# Fitting a nanobody to the helices of BolA

The starting design was a nanobody modelled against a largely helical face of BolA, a DNA-binding transcriptional regulator from Acetobacteraceae.

Target: MGKSQMRLNRMKKIVETALAPQEMAIEDESHRHAHHSAVKHAEIGGGETHYRMVIVSQKFMGMNRVQRSRLVHELLREEFTTGLHALALTLKTPEEYESLPKIRP

Starting nanobody: QVQLQESGGGLVQPGGSLRLSCAASGDISSVIVTGWYRQSPGKQRELVATIFPSGMTNHVYSVKGRFTISRENAKNAWYLQMNSLKPEDTGVYYCHALFSSATESWGQGTQVTVSS

Structure prediction before any mutation:
Amino acid sequence: MGKSQMRLNRMKKIVETALAPQEMAIEDESHRHAHHSAVKHAEIGGGETHYRMVIVSQKFMGMNRVQRSRLVHELLREEFTTGLHALALTLKTPEEYESLPKIRP
Amino acid sequence: QVQLQESGGGLVQPGGSLRLSCAASGDISSVIVTGWYRQSPGKQRELVATIFPSGMTNHVYSVKGRFTISRENAKNAWYLQMNSLKPEDTGVYYCHALFSSATESWGQGTQVTVSS
Repeated sequence: MGKSQMRLNRMKKIVETALAPQEMAIEDESHRHAHHSAVKHAEIGGGETHYRMVIVSQKFMGMNRVQRSRLVHELLREEFTTGLHALALTLKTPEEYESLPKIRP
Repeated sequence: QVQLQESGGGLVQPGGSLRLSCAASGDISSVIVTGWYRQSPGKQRELVATIFPSGMTNHVYSVKGRFTISRENAKNAWYLQMNSLKPEDTGVYYCHALFSSATESWGQGTQVTVSS
């Protein structure tokens, strides 16, 4: 039975259920940060400590950047009690994600 | 563990109002998202409205301005106030909770019928 993806699977389920994202990408970046602190690696069993997430959801409409980040951290708060250390977040509405600086009215 | 029970459904004329209630029993301390879904015959269950932990709400476009979700933490309950009801709002309405463990609870459903 595979145990190495449990946090990723929980986080995917929570985000999918709560935010119904049009697009979502989650990448485990733990090994990049483990290199900088190799002496302290595996304090909790290794891996699954640092993630990059891109979440595109209509449910972010009406929220500023701080509110969006706060919401995602609230949804995933239990993970921070069990070994999640950091999230690098990109949180957009579908309209914002499709908009580029060069597209002007 | 946590059990959810809906009430307040029924038969109503177009333009009328209903208020649905969801009562939760058990320990709701780990509930992070609550909401309402609905299902018309032969169709998939669809989201209607959500309350996030901050108290912010989200409503799908088809009900925005007509339905209002709310939560009363002291009573372990959340509600859906449905105004200006239309025949297309007919369906079984389910209350829903998402837990920090990524598990979910659902109510048994309550029928709402808007007859023209």

All structures and outcomes here were computed, and none was measured. Residues are numbered sequentially along each chain, without an antibody numbering scheme.

In CDR1, I32 rested on the target's L75. CDR2 covered the target's L19, K59, M63, L71, E74 and L75, with binder T50 hydrogen-bonding to K59. CDR3 lay along the target helix from R10 to T17, where binder E104 formed a salt bridge with K13. Each variant was compared with the parent sequence, meaning the best design up to that point.

## CDR1, CDR3 and the neighboring helices

The first variant changed S to G at position 30, I to V at 32 and S to G at 100. S30 had no steady contact, I32 touched the target's L75, and S100 hydrogen-bonded to its E78. According to the prediction, the binder became better at holding the target, and this became the parent sequence.

V32 kept the L75 contact, while both glycines only grazed the target. New backbone hydrogen bonds joined binder S29 to target R77 and binder S101 to target E78. Smaller residues may have let the loops settle closer, though no single replacement could be credited.

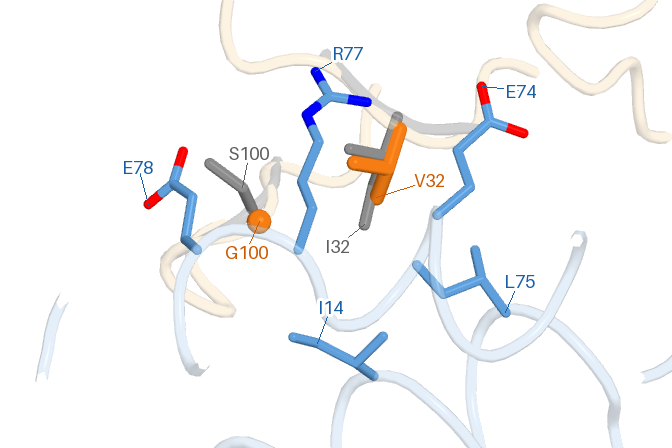
S to G at 100 and I to V at 32 near target I14, L75 and E78, with old side chains gray, new ones orange and target residues blue. Throughout, dashed lines are the polar contacts of just the one model drawn; only those that persist from model to model count as bonds in the text.

Next came S to W at position 101 and A to Q at 102. The backbone of S101 bonded to the target's E78, and A102 nestled against its R10, K13 and I14. Predicted engagement waned sharply, and no reliable pose emerged. Either larger side chain could have crowded the helix.

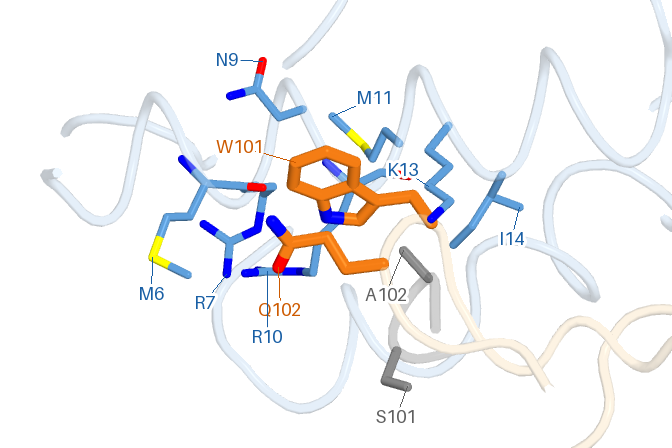
S to W at 101 and A to Q at 102, overlaid on the parent pose near target R10, K13 and I14.

A to D at position 102 altered that same helix contact alone. The binder was expected to suffer a large loss in affinity, and its placement became uncertain. The target's R10 and K13 might seem to invite an acid, but a carboxylate probably fitted poorly in the tight space beside I14.

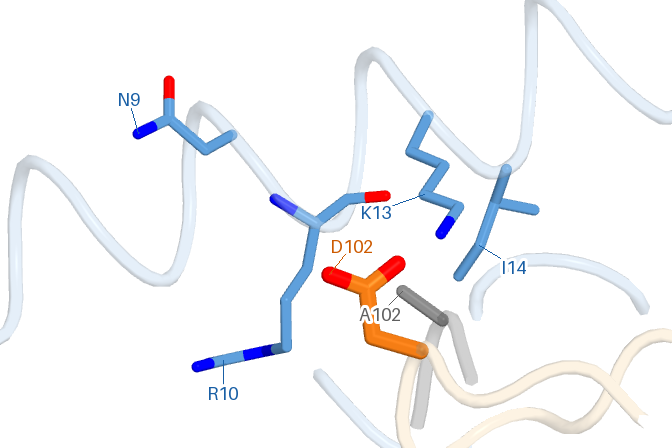
A to D at 102, overlaid on the parent pose beside target R10, K13 and I14.

Another variant combined S to R at position 29, V to Y at 33 and P to I at 53. These had supplied a backbone bond to the target's R77, packing on A18 and a light touch on E74, respectively. The modelled binder engaged far less tightly than the parent, with no dependable pose. Bulk against A18 or added positive charge near R77 could have been responsible.

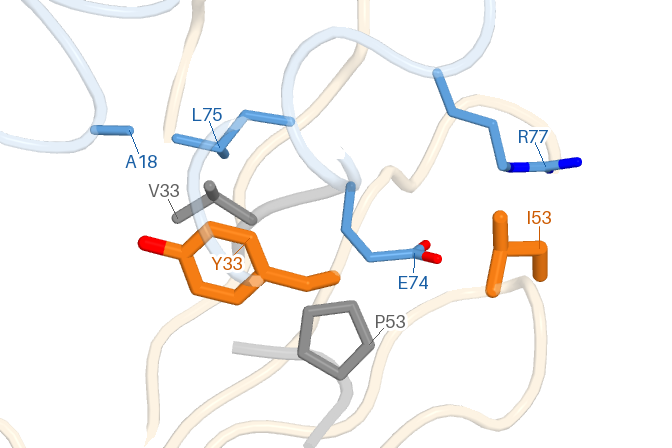
V to Y at 33 and P to I at 53, with target A18, E74, L75 and R77.

V to E at position 32, G to K at 100 and A to V at 102 were tried together. V32 and G100 bordered the target's L75, and A102 met its R10, K13 and I14. The predicted effect was to reduce binding greatly, leaving the pose unresolved. Putting charges beside a leucine may have been costly, as may branching at 102.

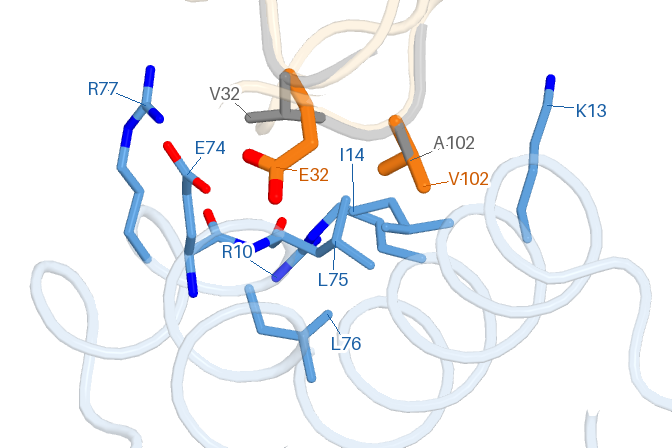
A to V at 102 and V to E at 32, overlaid on the parent pose near target K13, I14 and L75.

## The CDR2 patch and its surroundings

F to Y at position 52 came with E to L at 104. F52 lay on the target's L71 and L75, and E104 paired with its K13. In the model, the binder held the target much less firmly and found no convincing pose. Leucine could not form the salt bridge, and tyrosine may have pushed a hydroxyl into a greasy patch.

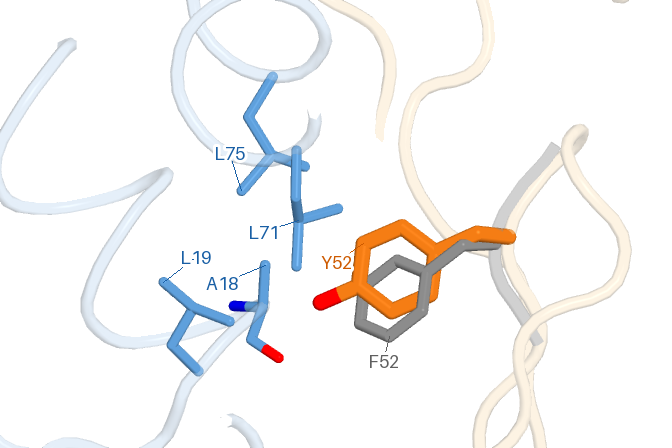
F to Y at 52, overlaid on the parent pose among target A18, L19, L71 and L75.

The next pair was S to L at position 29 and M to F at 56. S29 bonded through its backbone to the target's R77, and M56 touched its M63. The prediction had this binder holding the target better, and it became the parent sequence.

L29 kept the backbone bond, which needed no particular side chain. F56 reached both M63 and Q67 on the target, and binder A102 gained a backbone bond to target K13. The ring's broader surface plausibly helped, although neither replacement was tested alone.

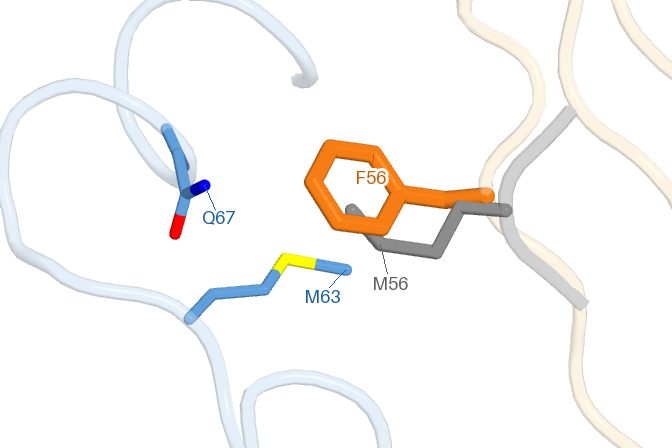
M to F at 56, beside target M63 and Q67.

G to N at position 30, G to I at 100 and A to I at 102 followed. Both glycines skimmed the target around E78, while A102 packed on and bonded to its K13. Computed engagement fell steeply, and no pose could be trusted. All three added bulk, probably where the loops had little room.

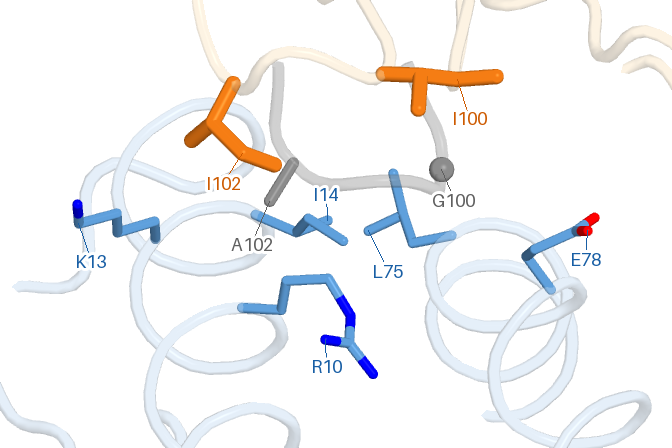
A to I at 102 and G to I at 100, with target K13, I14, L75 and E78.

N to Y at position 58 replaced a side chain resting on the target's K59. A gain in affinity was predicted, and this variant became the parent sequence. Y58 covered both Q58 and K59 of the target, and binder F52 now reached K59 too. An aromatic face likely suited the hydrocarbon stems of these polar residues, and here the gain belonged to one replacement.

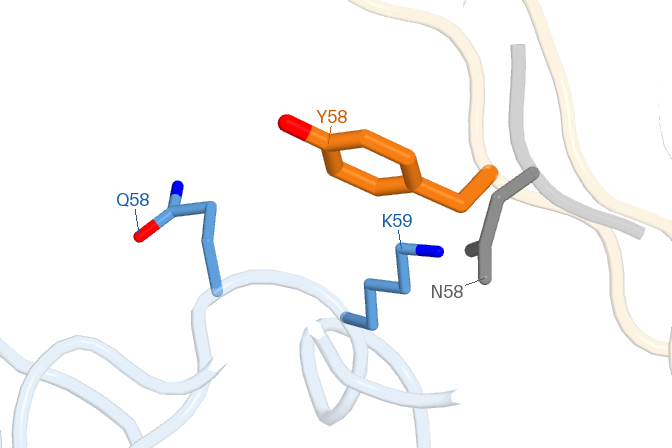
N to Y at 58, against target Q58 and K59.

V to Y at position 32 was paired with F to E at 52. V32 touched the target's L75, and F52 spanned its L19, K59, M63 and L71. The binder was predicted to engage far less tightly than the parent and had no settled pose. Glutamate was probably a poor match for that mostly nonpolar surface, and tyrosine may have been too large at 32.

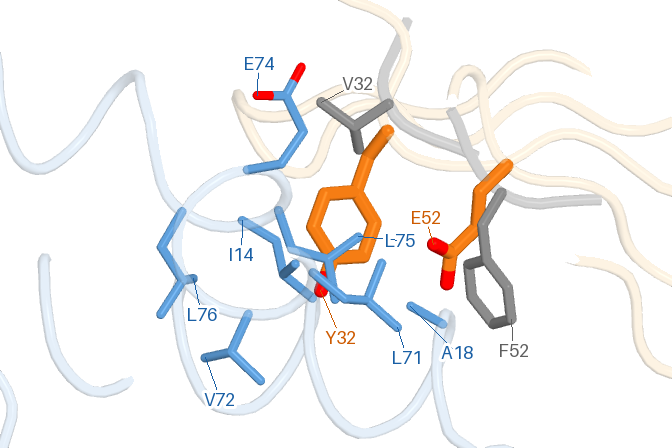
F to E at 52 and V to Y at 32, overlaid on the parent pose near target A18, L71 and L75.

Then came F to L at position 52, Y to Q at 58 and L to W at 98. Besides the two rings flanking the target's K59, this changed a leucine lying on its I14, T17 and A18. The computed result was much weaker binding, without a credible pose. Lost aromatic surface and crowding by tryptophan were both possible causes.

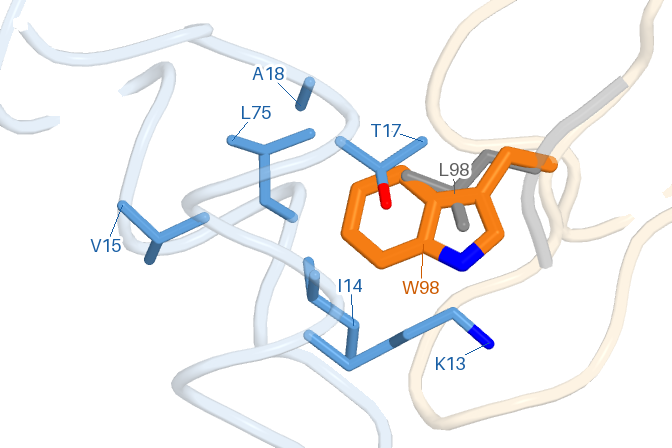
L to W at 98, overlaid on the parent pose against target I14, T17 and A18.

A further variant changed G to L at position 30, F to Y at 56 and Y to V at 58. G30 brushed the target's R77 and E78, F56 covered M63 and Q67, and Y58 covered Q58 and K59. The modelled grip was far less firm.

L30 still only brushed the target. Y56 gained a hydrogen bond to the backbone of target M61 but lost Q67, and V58 lost Q58. Binder F52 and L98 also shed contacts, suggesting that the new bond could not repay the lost packing.

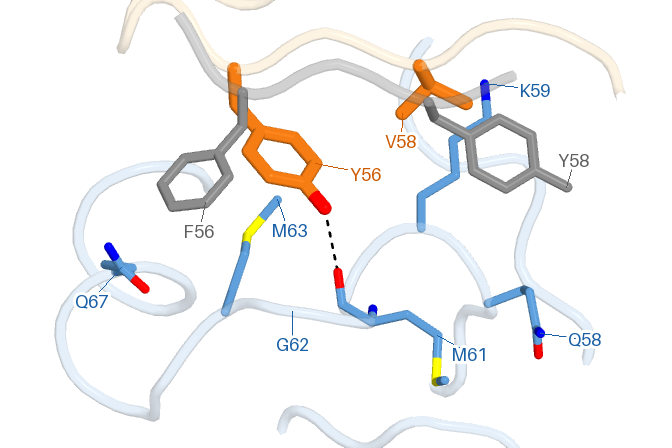
F to Y at 56 and Y to V at 58, with target Q58, K59, M61, M63 and Q67.

F to Q at position 52, P to K at 53 and F to S at 56 replaced both rings on the target's M63 and the proline on its E74. By prediction, the binder became much worse at holding the target.

The pose shifted. Q52 touched the target's L71 and L75 and S56 bonded to its K59, but K53 sat near the like-charged R77. The binder's L29 and T50 lost their hydrogen bonds, and V32 left L75. Reduced nonpolar packing and repulsion probably both contributed.

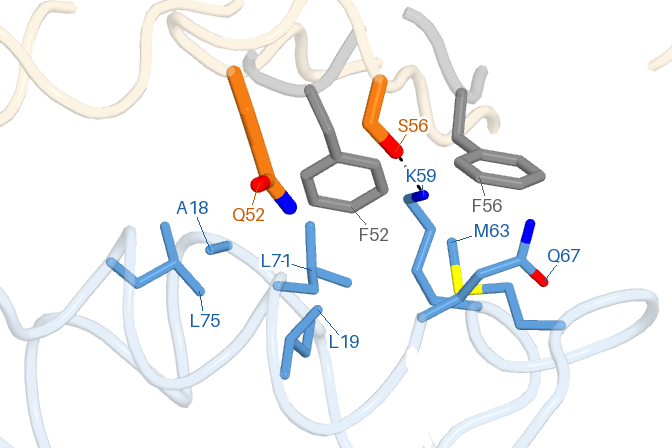
F to Q at 52 and F to S at 56, with target L19, K59, M63, L71 and L75.

## The surface around L75 and E78

V to F at position 32 and G to L at 100 changed two residues bordering the target's L75. Predicted engagement dropped heavily, with no clear pose. Both newcomers were hydrophobic, so size or the loss of glycine's flexibility was a likelier problem than polarity.

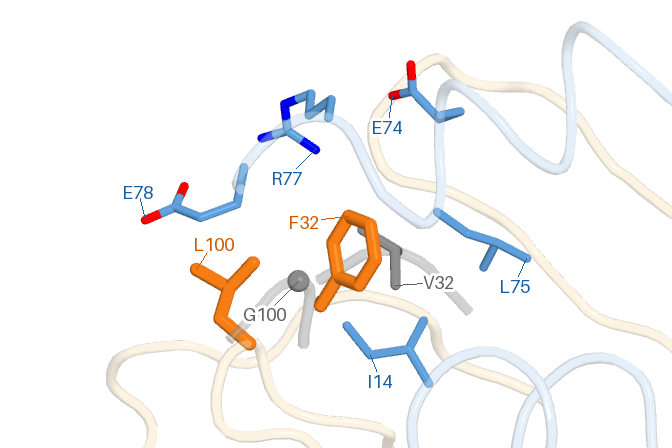
V to F at 32 and G to L at 100, near target I14, L75 and E78.

A to W at position 102 revisited the contact with the target's R10, K13 and I14. Affinity was expected to fall far below the parent's, and the binder could not be placed reliably. Together with the aspartate result, this suggested space for little more than a methyl group.

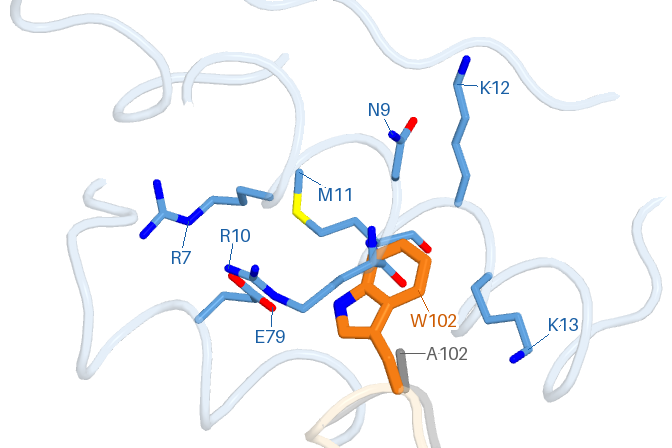
A to W at 102, overlaid on the parent pose near target R10, M11 and K13.

F to L at position 52, P to G at 53 and G to R at 100 came together. F52 covered the target's patch around L71, P53 touched its E74, and G100 grazed L75 and E78. The modelled binder engaged much less tightly than the parent and lacked a trustworthy pose. A smaller anchor, a looser CDR2 or crowding at 100 could each have mattered.

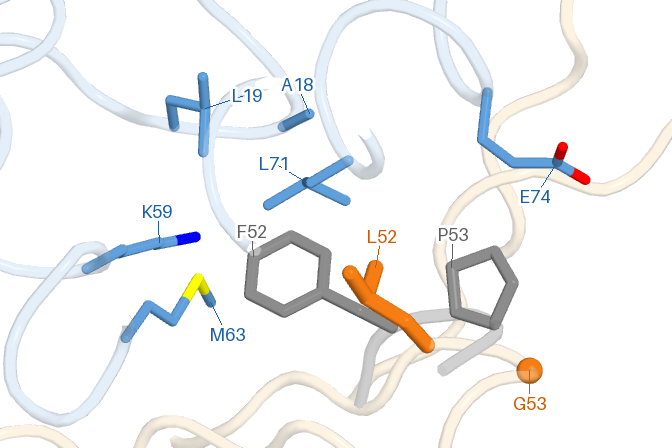
F to L at 52 and P to G at 53, overlaid on the parent pose near target L19, L71 and E74.

G to E at position 30 changed a residue in glancing contact with the target's R77 and E78. The computed effect was to reduce binding, so the parent stayed. E30 lay close to the target's E78, and repulsion between the acids was the likely reason.

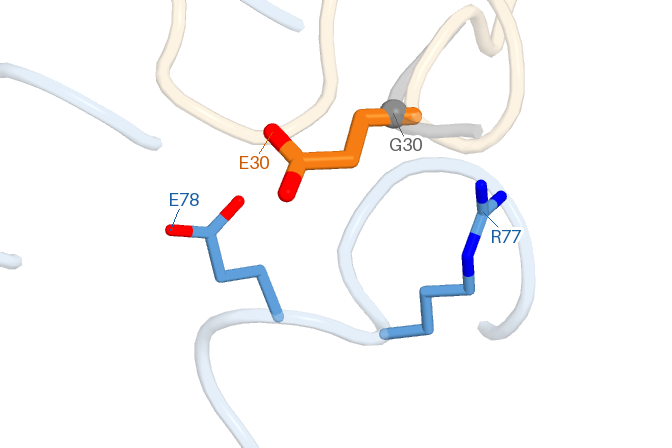
G to E at 30, beside target R77 and E78.

## What this face of BolA favors

The best design carried L29, G30, V32, F56, Y58 and G100. It was predicted to bind far better than the start, with a confidently modelled interface.

Final nanobody: QVQLQESGGGLVQPGGSLRLSCAASGDILGVVVTGWYRQSPGKQRELVATIFPSGFTYHVYSVKGRFTISRENAKNAWYLQMNSLKPEDTGVYYCHALFGSATESWGQGTQVTVSS

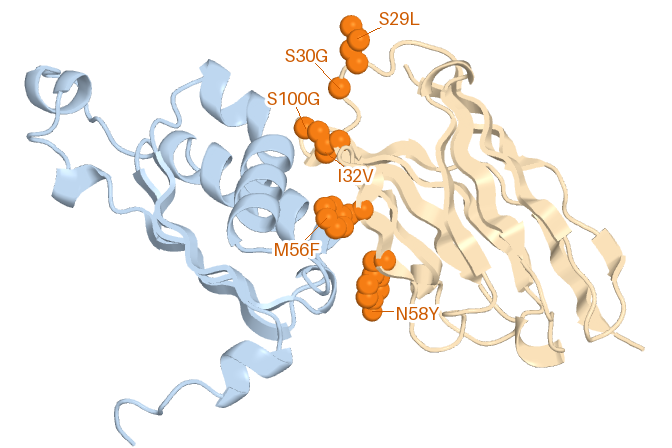
The final complex, with the target pale blue, the binder pale orange and side chains that differ from the start as orange spheres.

The predictions favor aromatic coverage from CDR2: F52 on the target's L19, K59, M63 and L71, F56 on M63 and Q67, and Y58 on Q58 and K59. Modest nonpolar side chains at binder positions 32, 33 and 98 cover the target's L75, A18 and I14. Polar links complete the fit, from binder T50 to target K59, from E104 to K13, and from the backbones at 29, 101 and 102 to R77, E78 and K13.

Where the loops approach the helices, the predictions favor small residues: alanine at 102 and glycine at 30 and 100. They argue against an acid at 30 or 102, added bulk at 32, 100 or 102, and giving up the CDR2 rings. Only the preferences at 30, 58 and 102 were tested by single replacements, so the rest remain more tentative.